# Side-chain swaps in a nanobody designed against a nucleotidyltransferase domain protein

The target is a polymerase beta nucleotidyltransferase domain-containing protein from Ignavibacteria.

Target sequence: MNKAELKNKIVDSLKGEKEIERIIIFGSFNKSKSPNDIDIAVVQNSSDNYLTLALKYRKLIRNISKEIAVDIFPIVGKNKNSFFTSEVASGEVIYARGN

Starting nanobody, numbered sequentially along the chain: EVQLVESGGGLVQPGRSLTLSCAASGFTVSNYLMTWYRQAPGKQRELVAFIQKRRALYADSVKGRFTISRDNAKNSIYLQMNSLRPEDTALYYCAAESRRGTNDDGEPDYWGQGTQVTVSS

Folding the sequences together gives this model.
Amino acid sequence: MNKAELKNKIVDSLKGEKEIERIIIFGSFNKSKSPNDIDIAVVQNSSDNYLTLALKYRKLIRNISKEIAVDIFPIVGKNKNSFFTSEVASGEVIYARGN
Amino acid sequence: EVQLVESGGGLVQPGRSLTLSCAASGFTVSNYLMTWYRQAPGKQRELVAFIQKRRALYADSVKGRFTISRDNAKNSIYLQMNSLRPEDTALYYCAAESRRGTNDDGEPDYWGQGTQVTVSS
């Protein structure tokens, strides 16, 4: 499965969740010819706790995670954890609600 | 055999520090989402911190006071807890979750037995 197909499958698996505002691919995936894993940030506005969201999103993308190791990170809105800021900010937005 | 063994808990006064350790065997910690949870009596288990690769996330209640770290050579993760408060009193658990989708029930794959932290004057 090429990178574009993988990204489309990720979006299709997640975009049905109403709380999701953006989906961002970050880290080394786009920089590598043969990536070993994919890092996904899910910008969302749910009131659910982190564990609940992380497990839900991992379940939704299970078919992708069978093919490549997936790190999926729900993050809250725009006022979130600064240790992700530069990596996620330079990532590729593959889905935005309202597009 | 997979094991997670927490250590470093104890009774401390408010404002003091503790370092918790979680030693893993049967898997490589850098290949897993490694998480610290805690549970106080009568409360729900809550996320404290997680580390994956070199990325860390913290609960708002501990941010700025706690630091999670990983030592790949010792196959261990740590939780440095500074400026401890009575509300940090809880049983602290280490947990591990595979990055590949091998478990569909939404729970961590492995849990430690826990180490008690009690903050009391």
């Amino acid at each position: 499965m090429n990178k574009a197909e993988l990204k489309n499958k990720i979006v299709d698996s997640l975009k049905g969740e109403k709380e999701i505002e953006r989906i961002i691919i970050f880290g080394s995936f786009n920089k590598s010819k043969s990536p070993n894993d994919i890092d996904i940030a899910v910008v969302q506005n749910s009131s659910d706790n982190y564990l609940t969201l992380a497990l839900k999103y991992r379940k939704l993308i299970r078919n992708i995670s069978k093919e490549i190791a997936v790190d999926i990170f729900p993050i809250v809105g725009k006022n979130k954890n600064s240790f992700f800021t530069s990596e996620v900010a330079s990532g590729e937005v593959i889905y935005a609600r309202g597009n | 055999e997979v094991q997670l063994v927490e250590s470093g808990g104890g009774l401390v006064q408010p404002g003091r520090s503790l370092t918790l350790s979680c030693a893993a065997s049967g898997f490589t910690v850098s290949n897993y989402l490694m998480t610290w949870y805690r549970q106080a009596p009568g409360k729900q288990r809550e996320l404290v911190a997680f580390i994956q690769k070199r990325r860390a996330l913290y609960a708002d209640s501990v941010k700025g006071r706690f630091t999670i770290s990983r030592d790949n050579a010792k196959n261990s993760i740590y939780l440095q807890m500074n400026s401890l408060r009575p509300e940090d009193t809880a049983l602290y658990y280490c947990a591990a979750e595979s990055r590949r989708g091998t478990n569909d029930d939404g729970e961590p794959d492995y849990w430690g037995q826990g180490t008690q932290v009690t903050v009391s004057s």

Every structure and outcome below reflects a computed view of the interface, not a laboratory measurement.

## 1. N31→S/R100→Y/T102→I

The predicted consequence of the binder swaps N31→S/R100→Y/T102→I for complex formation is a loss. The mutant shortens a polar side chain in CDR1 and makes CDR3 less charged and more hydrophobic. Neither it nor the starting design can be placed reliably on the target, so contacts cannot explain the result. The starting design remains the incumbent, the best so far.

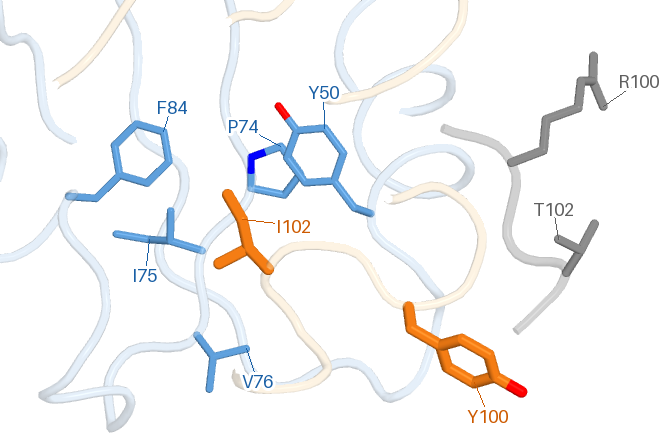
R100→Y/T102→I near target Y50, P74, I75, V76 and F84, with the old binder laid onto the new pose, old side chains in gray, new ones in orange and target residues in blue. In every panel, a dashed line is a polar contact in that particular model; a bond that most other predictions lack is treated as absent in the text.

## 2. R55→Y/D105→S

The R55→Y/D105→S form of the binder is predicted to grip the target more tightly, and it becomes the incumbent. A credible pose now emerges. In CDR2, binder Y55 rests against target F26, F73 and E87 and hydrogen bonds to that glutamate. Tyrosine plausibly suits this patch by offering a ring to the phenylalanines and a hydroxyl to the acid. Binder S105, in CDR3, makes no lasting contact, but removing a charge there could also matter, so neither swap can take sole credit.

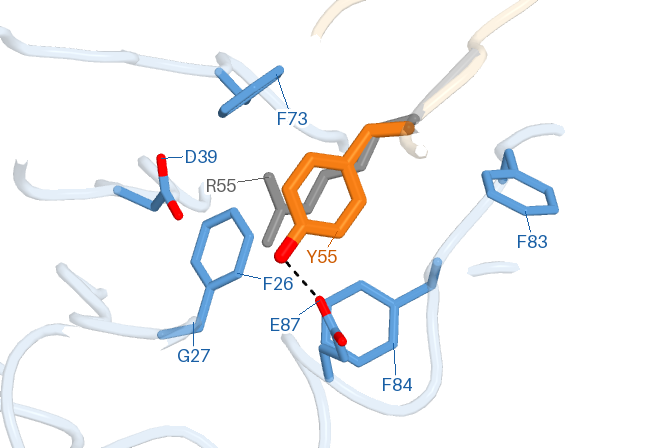
R55→Y with target F26, G27, D39, F73, F83, F84 and E87.

## 3. A56→G

In the computational screen, A56→G is predicted to strengthen binding, and it is carried forward. Binder A56, in CDR2, only grazes target F83, and glycine has no persistent partner, but the pose shifts. Binder L47 moves from target Y50 to L55, binder F50 moves from target Y50 to L51 and A54, and binder Y37 leaves target L51. Glycine permits backbone angles that alanine disfavors, which may let these hydrophobic side chains settle better against the target helix.

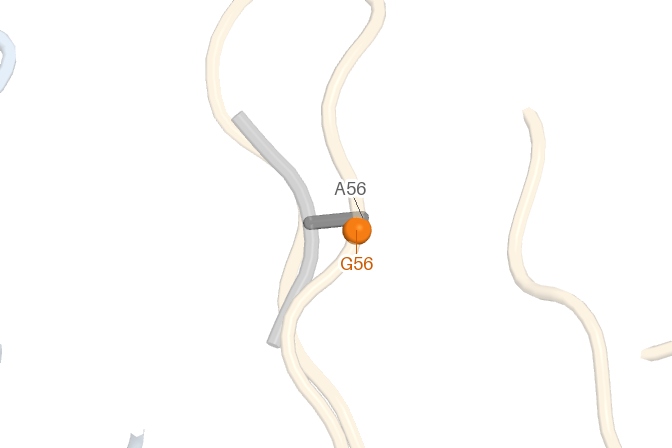
A56→G, with the old binder laid onto the new pose and no target residue near enough to draw.

## 4. R54→F

R54→F renders the binder neither more nor less potent in predicted binding, and the incumbent stands. Binder R54, in CDR2, lies against target F83 and forms a salt bridge with target E87. Phenylalanine keeps neither interaction, and binder Y55 also loses its hydrogen bond to target E87. These contacts therefore seem dispensable, perhaps because water competes well for the polar groups involved.

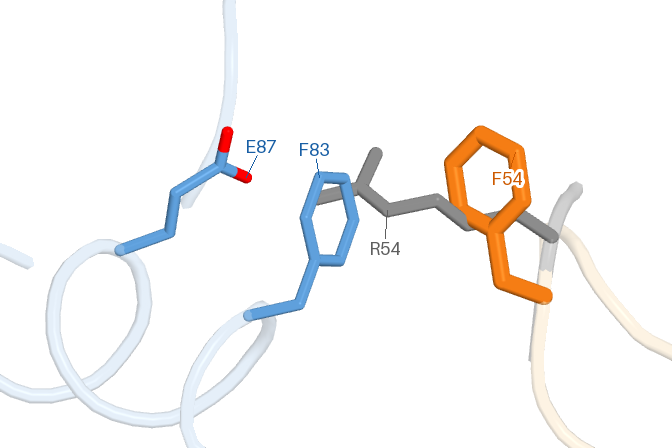
R54→F with target F83 and E87.

## 5. A59→Y/D104→Q

Binding is modelled for A59→Y/D104→Q, which hurts it, and the mutant is set aside. In CDR2, binder A59 brushes target N49 and L51, whereas tyrosine sits firmly against N49. In CDR3, binder D104 gives up a salt bridge with target R62, and the neutral glutamine only skims target R62 and K66. Binder K53 gains packing with target D71, while binder L57 leaves target L51. The lost charge pair and hydrophobic contact may outweigh the gains, although the swaps cannot be separated.

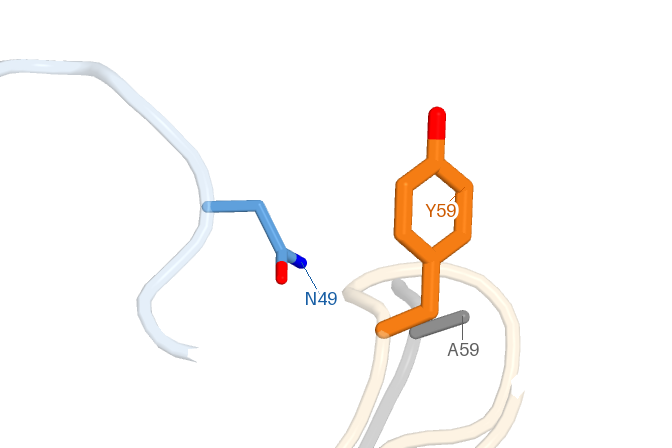
A59→Y with target N49.

## 6. N103→Y

The N103→Y mutant loses predicted affinity and is not kept. Binder N103, in CDR3, lightly touches target R62, while tyrosine finds no stable partner. Farther away, binder K53 gains packing with target D71, but binder L57 loses target L51, and both the Y58 backbone and D60 of the binder lose hydrogen bonds to target N49. The bulky ring may disturb how the binder sits, with effects well beyond its own loop.

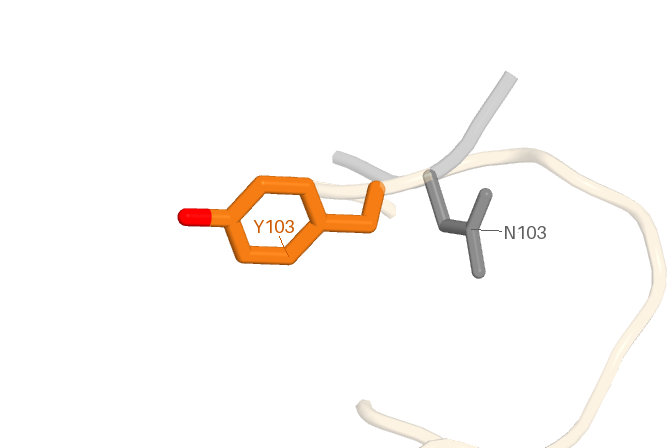
N103→Y, with no target residue close enough to show.

## 7. L33→M/R100→Q/D104→G

For L33→M/R100→Q/D104→G, the computed effect on complex formation is a large loss, leaving the incumbent in place. Binder L33, in CDR1, leans on target R58, a contact that methionine does not hold. Binder Q100 still meets target I68 and A69 but lacks the arginine's hydrogen bond to the target E67 backbone. Binder G104 cannot form the aspartate's salt bridge with target R62.

Elsewhere, binder L47 and L57 part from target L55 and L51, respectively, and binder K53 loses its salt bridge with target D71. New packing of binder Y55 with target F26 and E87, and of binder L57 with target F84, apparently fails to compensate. No single swap can be blamed.

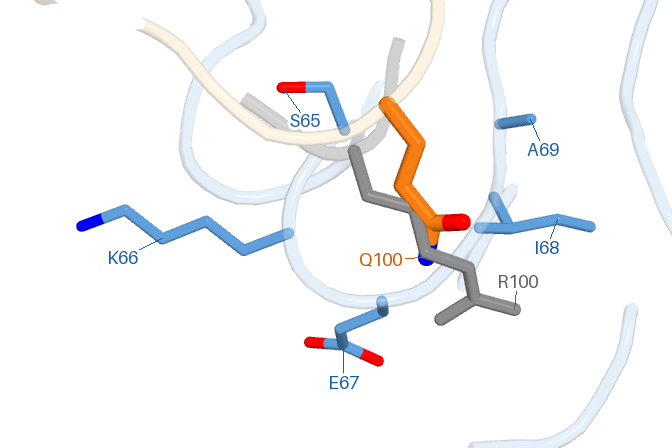
R100→Q with target S65, K66, E67, I68 and A69.

## 8. G101→P

The G101→P form is expected to hold the target more tightly, and it becomes the incumbent. Binder G101, in CDR3, makes only glancing contact with target R62, S65 and K66. Proline nestles against R62 and S65 on that target helix. Its ring supplies nonpolar surface and restricts the backbone, so it may both fill a gap and hold the loop in a suitable shape.

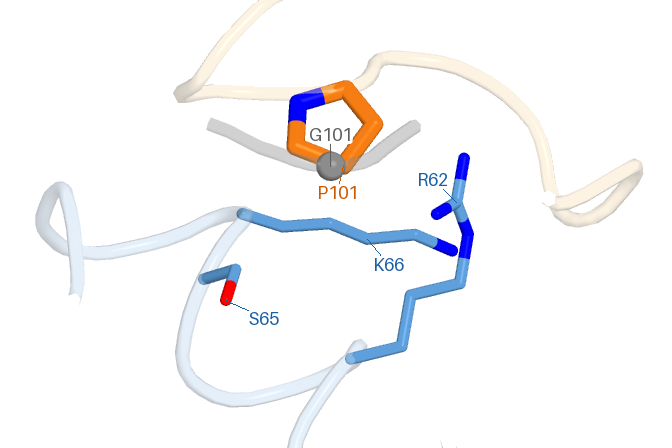
G101→P with target R62, S65 and K66.

## 9. V29→I

In the screen, V29→I is predicted to leave binding essentially unchanged, and the incumbent is retained. Neither valine nor isoleucine at this CDR1 position engages the target consistently. An extra carbon on a similar, noncontacting side chain seems to matter little.

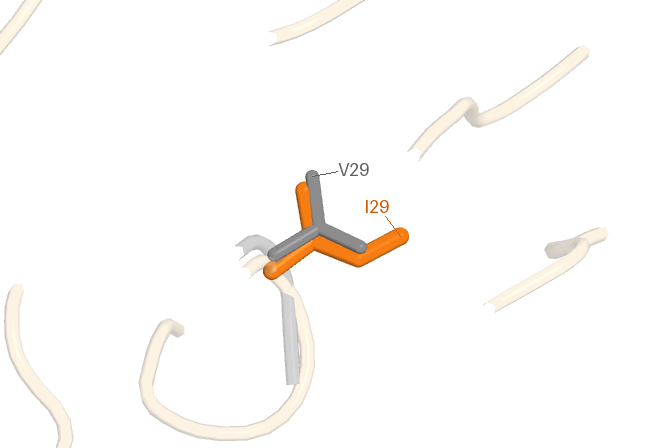
V29→I, with no target residue within drawing distance.

## 10. A59→N/R99→D

A59→N/R99→D renders the binder far less potent in predicted binding, and the mutant is dropped. Binder position 59 keeps its faint contact with target N49 and L51. In CDR3, binder R99 forms salt bridges with target D37 and D71 and lies against target A69, whereas aspartate pairs with target R58 instead. Also lost are the binder K53 salt bridge to target D71, the binder D60 hydrogen bond to target N49 and the binder N103 backbone hydrogen bond to target R62. Binder L57 does gain contact with target F73. Charge reversal beside an acidic patch is the likeliest cause, though it is not tested alone.

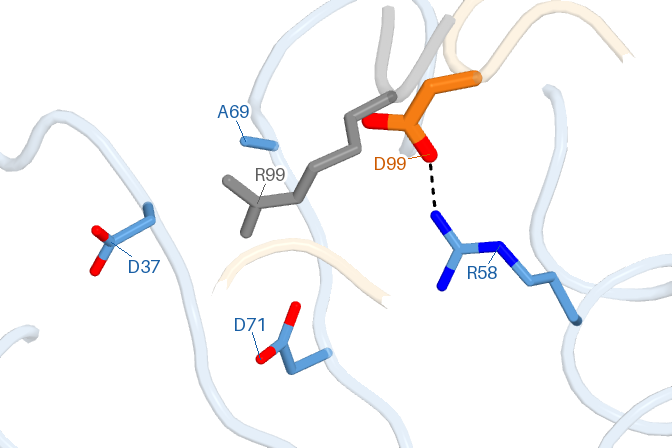
R99→D with target D37, R58, A69 and D71.

## 11. N103→Y

Evaluated again, now alongside binder P101, N103→Y hurts predicted binding and is not adopted. The backbone of binder N103 hydrogen bonds to target R62 in the incumbent, but tyrosine makes no sustained contact. Binder P101 loses its packing with target R62, and binder D104 moves its salt bridge from target K66 to R62. Because tyrosine has the same backbone groups as asparagine, the lost bond suggests a change in the loop's shape or placement.

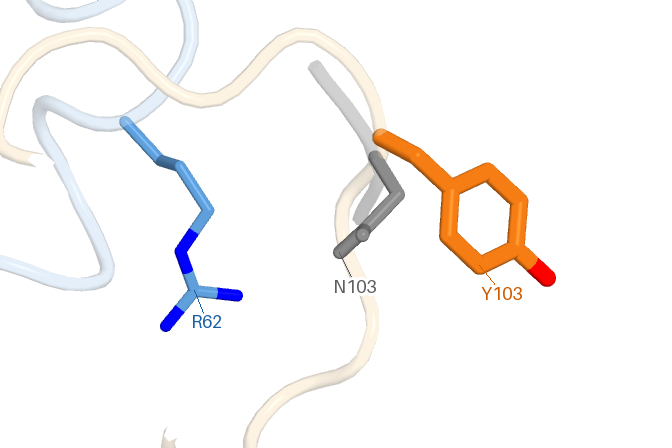
N103→Y with target R62.

## 12. L57→I/R100→G

The L57→I/R100→G mutant loses a great deal of predicted affinity, so the incumbent stays. In CDR2, binder L57 contacts target L51, and isoleucine also reaches target Y50 and F73. Binder K53 gains packing with target D71, and binder R54 a salt bridge with target E87.

CDR3, however, loses contacts. Binder R100 lies along target I68 and A69, whereas glycine merely brushes target S65 and K66. Binder R99 loses its salt bridge with target D37, and binder P101 its packing with target R62 and S65. Glycine may loosen the loop, but a cost from isoleucine cannot be excluded.

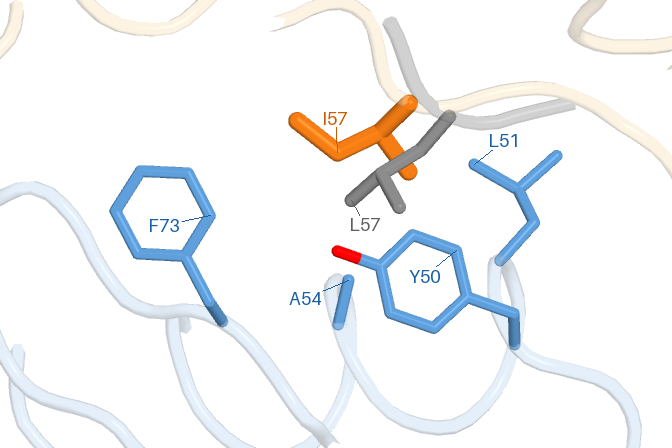
L57→I with target Y50, L51, A54 and F73.

## 13. L57→W/E97→D

The modelled consequence of L57→W/E97→D for complex formation is a large loss, and neither swap is kept. In the incumbent, binder L57 meets target L51, and binder E97, in CDR3, forms a salt bridge with target R62. The mutant has no reliable placement, so its contacts are unknown. Tryptophan may be too bulky, aspartate may be too short to reach the arginine, or both.

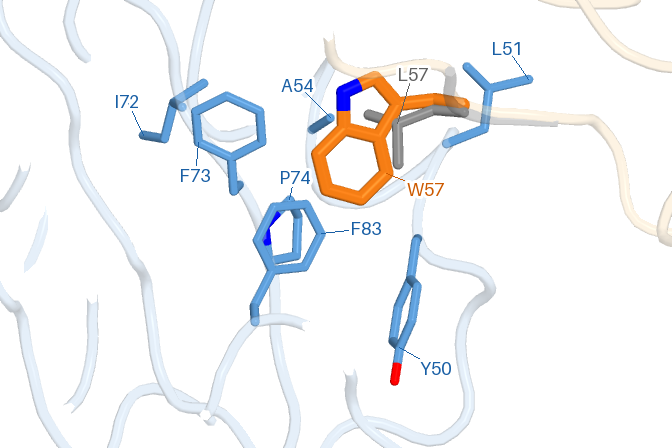
L57→W, with the mutant laid onto the earlier pose beside target Y50, L51, A54, I72, F73, P74 and F83.

## 14. V29→I/L57→V/A59→S

The V29→I/L57→V/A59→S form is predicted to grip the target more tightly, and all three swaps pass into the incumbent. Binder I29 still has no regular target partner. Binder V57 keeps the leucine's contact with target L51 and adds target Y50. Binder S59 grazes only target L51, where alanine also skims N49, and binder F50 loses its contact with target A54. Since V29→I alone makes little difference, the gain probably arises in CDR2. The compact valine is a plausible source, but serine may contribute.

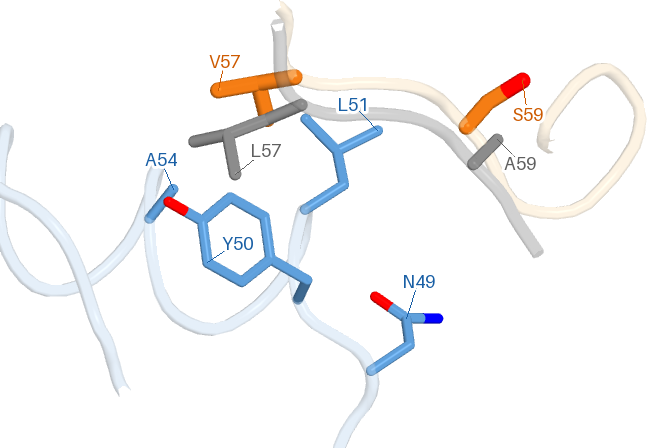
L57→V/A59→S with target N49, Y50, L51 and A54.

## 15. S59→A/N103→Y

The screen predicts that S59→A/N103→Y weakens binding, and the incumbent is unchanged. Either residue at binder position 59 makes only marginal contact with target L51. With Y103, the binder again loses its backbone hydrogen bond to target R62. Binder P101 slips from target R62 and K66, and binder Q52 loses a hydrogen bond to target R58, although binder Y55 gains one to target E87. The resemblance to mutant 11 points to the tyrosine and leaves the effect of S59→A unresolved.

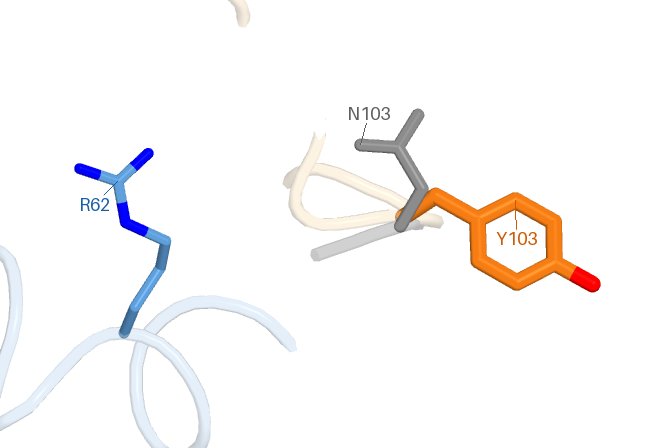
N103→Y beside target R62.

## 16. P101→L

P101→L renders the binder less potent in computed binding, so proline stays. Binder P101 fits against target R62, S65 and K66. Leucine keeps R62 and S65 and adds a hydrogen bond between its backbone and that of target S65. Neighboring binder R100, however, leaves target I68 and A69 for target E67 and a hydrogen bond to the target K66 backbone. With both glycine and leucine faring worse than proline, backbone restraint seems more important here than side-chain size.

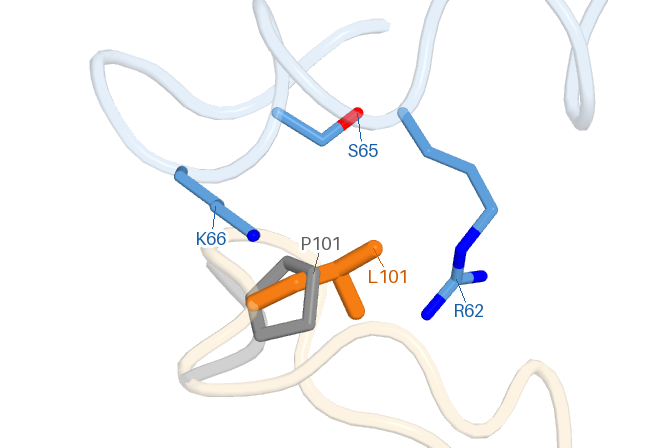
P101→L with target R62, S65 and K66.

## The final design and what the predictions favor

The best design overall is mutant 14, which carries V29→I/R55→Y/A56→G/L57→V/A59→S/G101→P/D105→S. It is predicted to bind far better than the starting design, with a confidently modelled interface.

Final sequence: EVQLVESGGGLVQPGRSLTLSCAASGFTISNYLMTWYRQAPGKQRELVAFIQKRYGVYSDSVKGRFTISRDNAKNSIYLQMNSLRPEDTALYYCAAESRRPTNDSGEPDYWGQGTQVTVSS

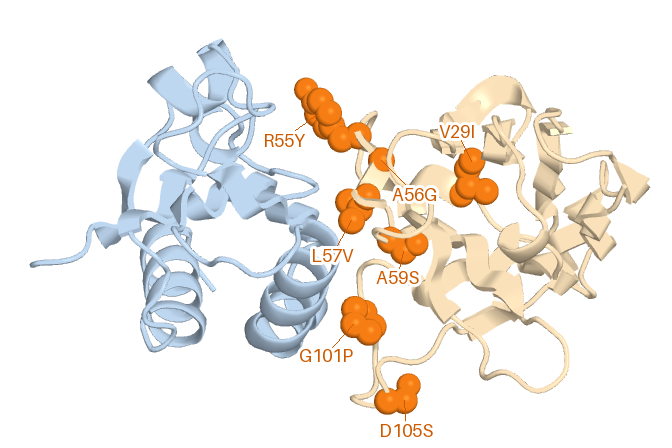
The whole final complex, with the target in pale blue, the binder in pale orange and side chains that differ from the start as orange spheres.

The predictions favor a binder that complements two oppositely charged regions. Basic binder K53 and R99 face target D37 and D71, with the lysine also reaching target D39. Acidic binder E97 and D104 pair with target R62 and K66, respectively. Support for these charges comes from the modelled contacts and from combined swaps.

Hydrophobic binder L33, L47, F50 and V57 cover the target helix bearing Y50, L51, L55 and R58, while aromatic binder Y55 meets target F73. Polar binder Q52 hydrogen bonds to target R58 and the I72 backbone, and binder D60 to target N49. Loop shape also appears important: the predictions favor glycine at binder position 56, proline at 101 and asparagine at 103, with the long side chain of binder R100 lying across target I68 and A69.

Binder positions 29 and 54 tolerate the swaps tried. The predictions disfavor tyrosine at 103 and the replacement of proline at 101. On the less direct evidence of combined swaps, they also argue against an acid at 99, glycine at 100, tryptophan at 57, a shorter acid at 97 and loss of the negative charge at 104.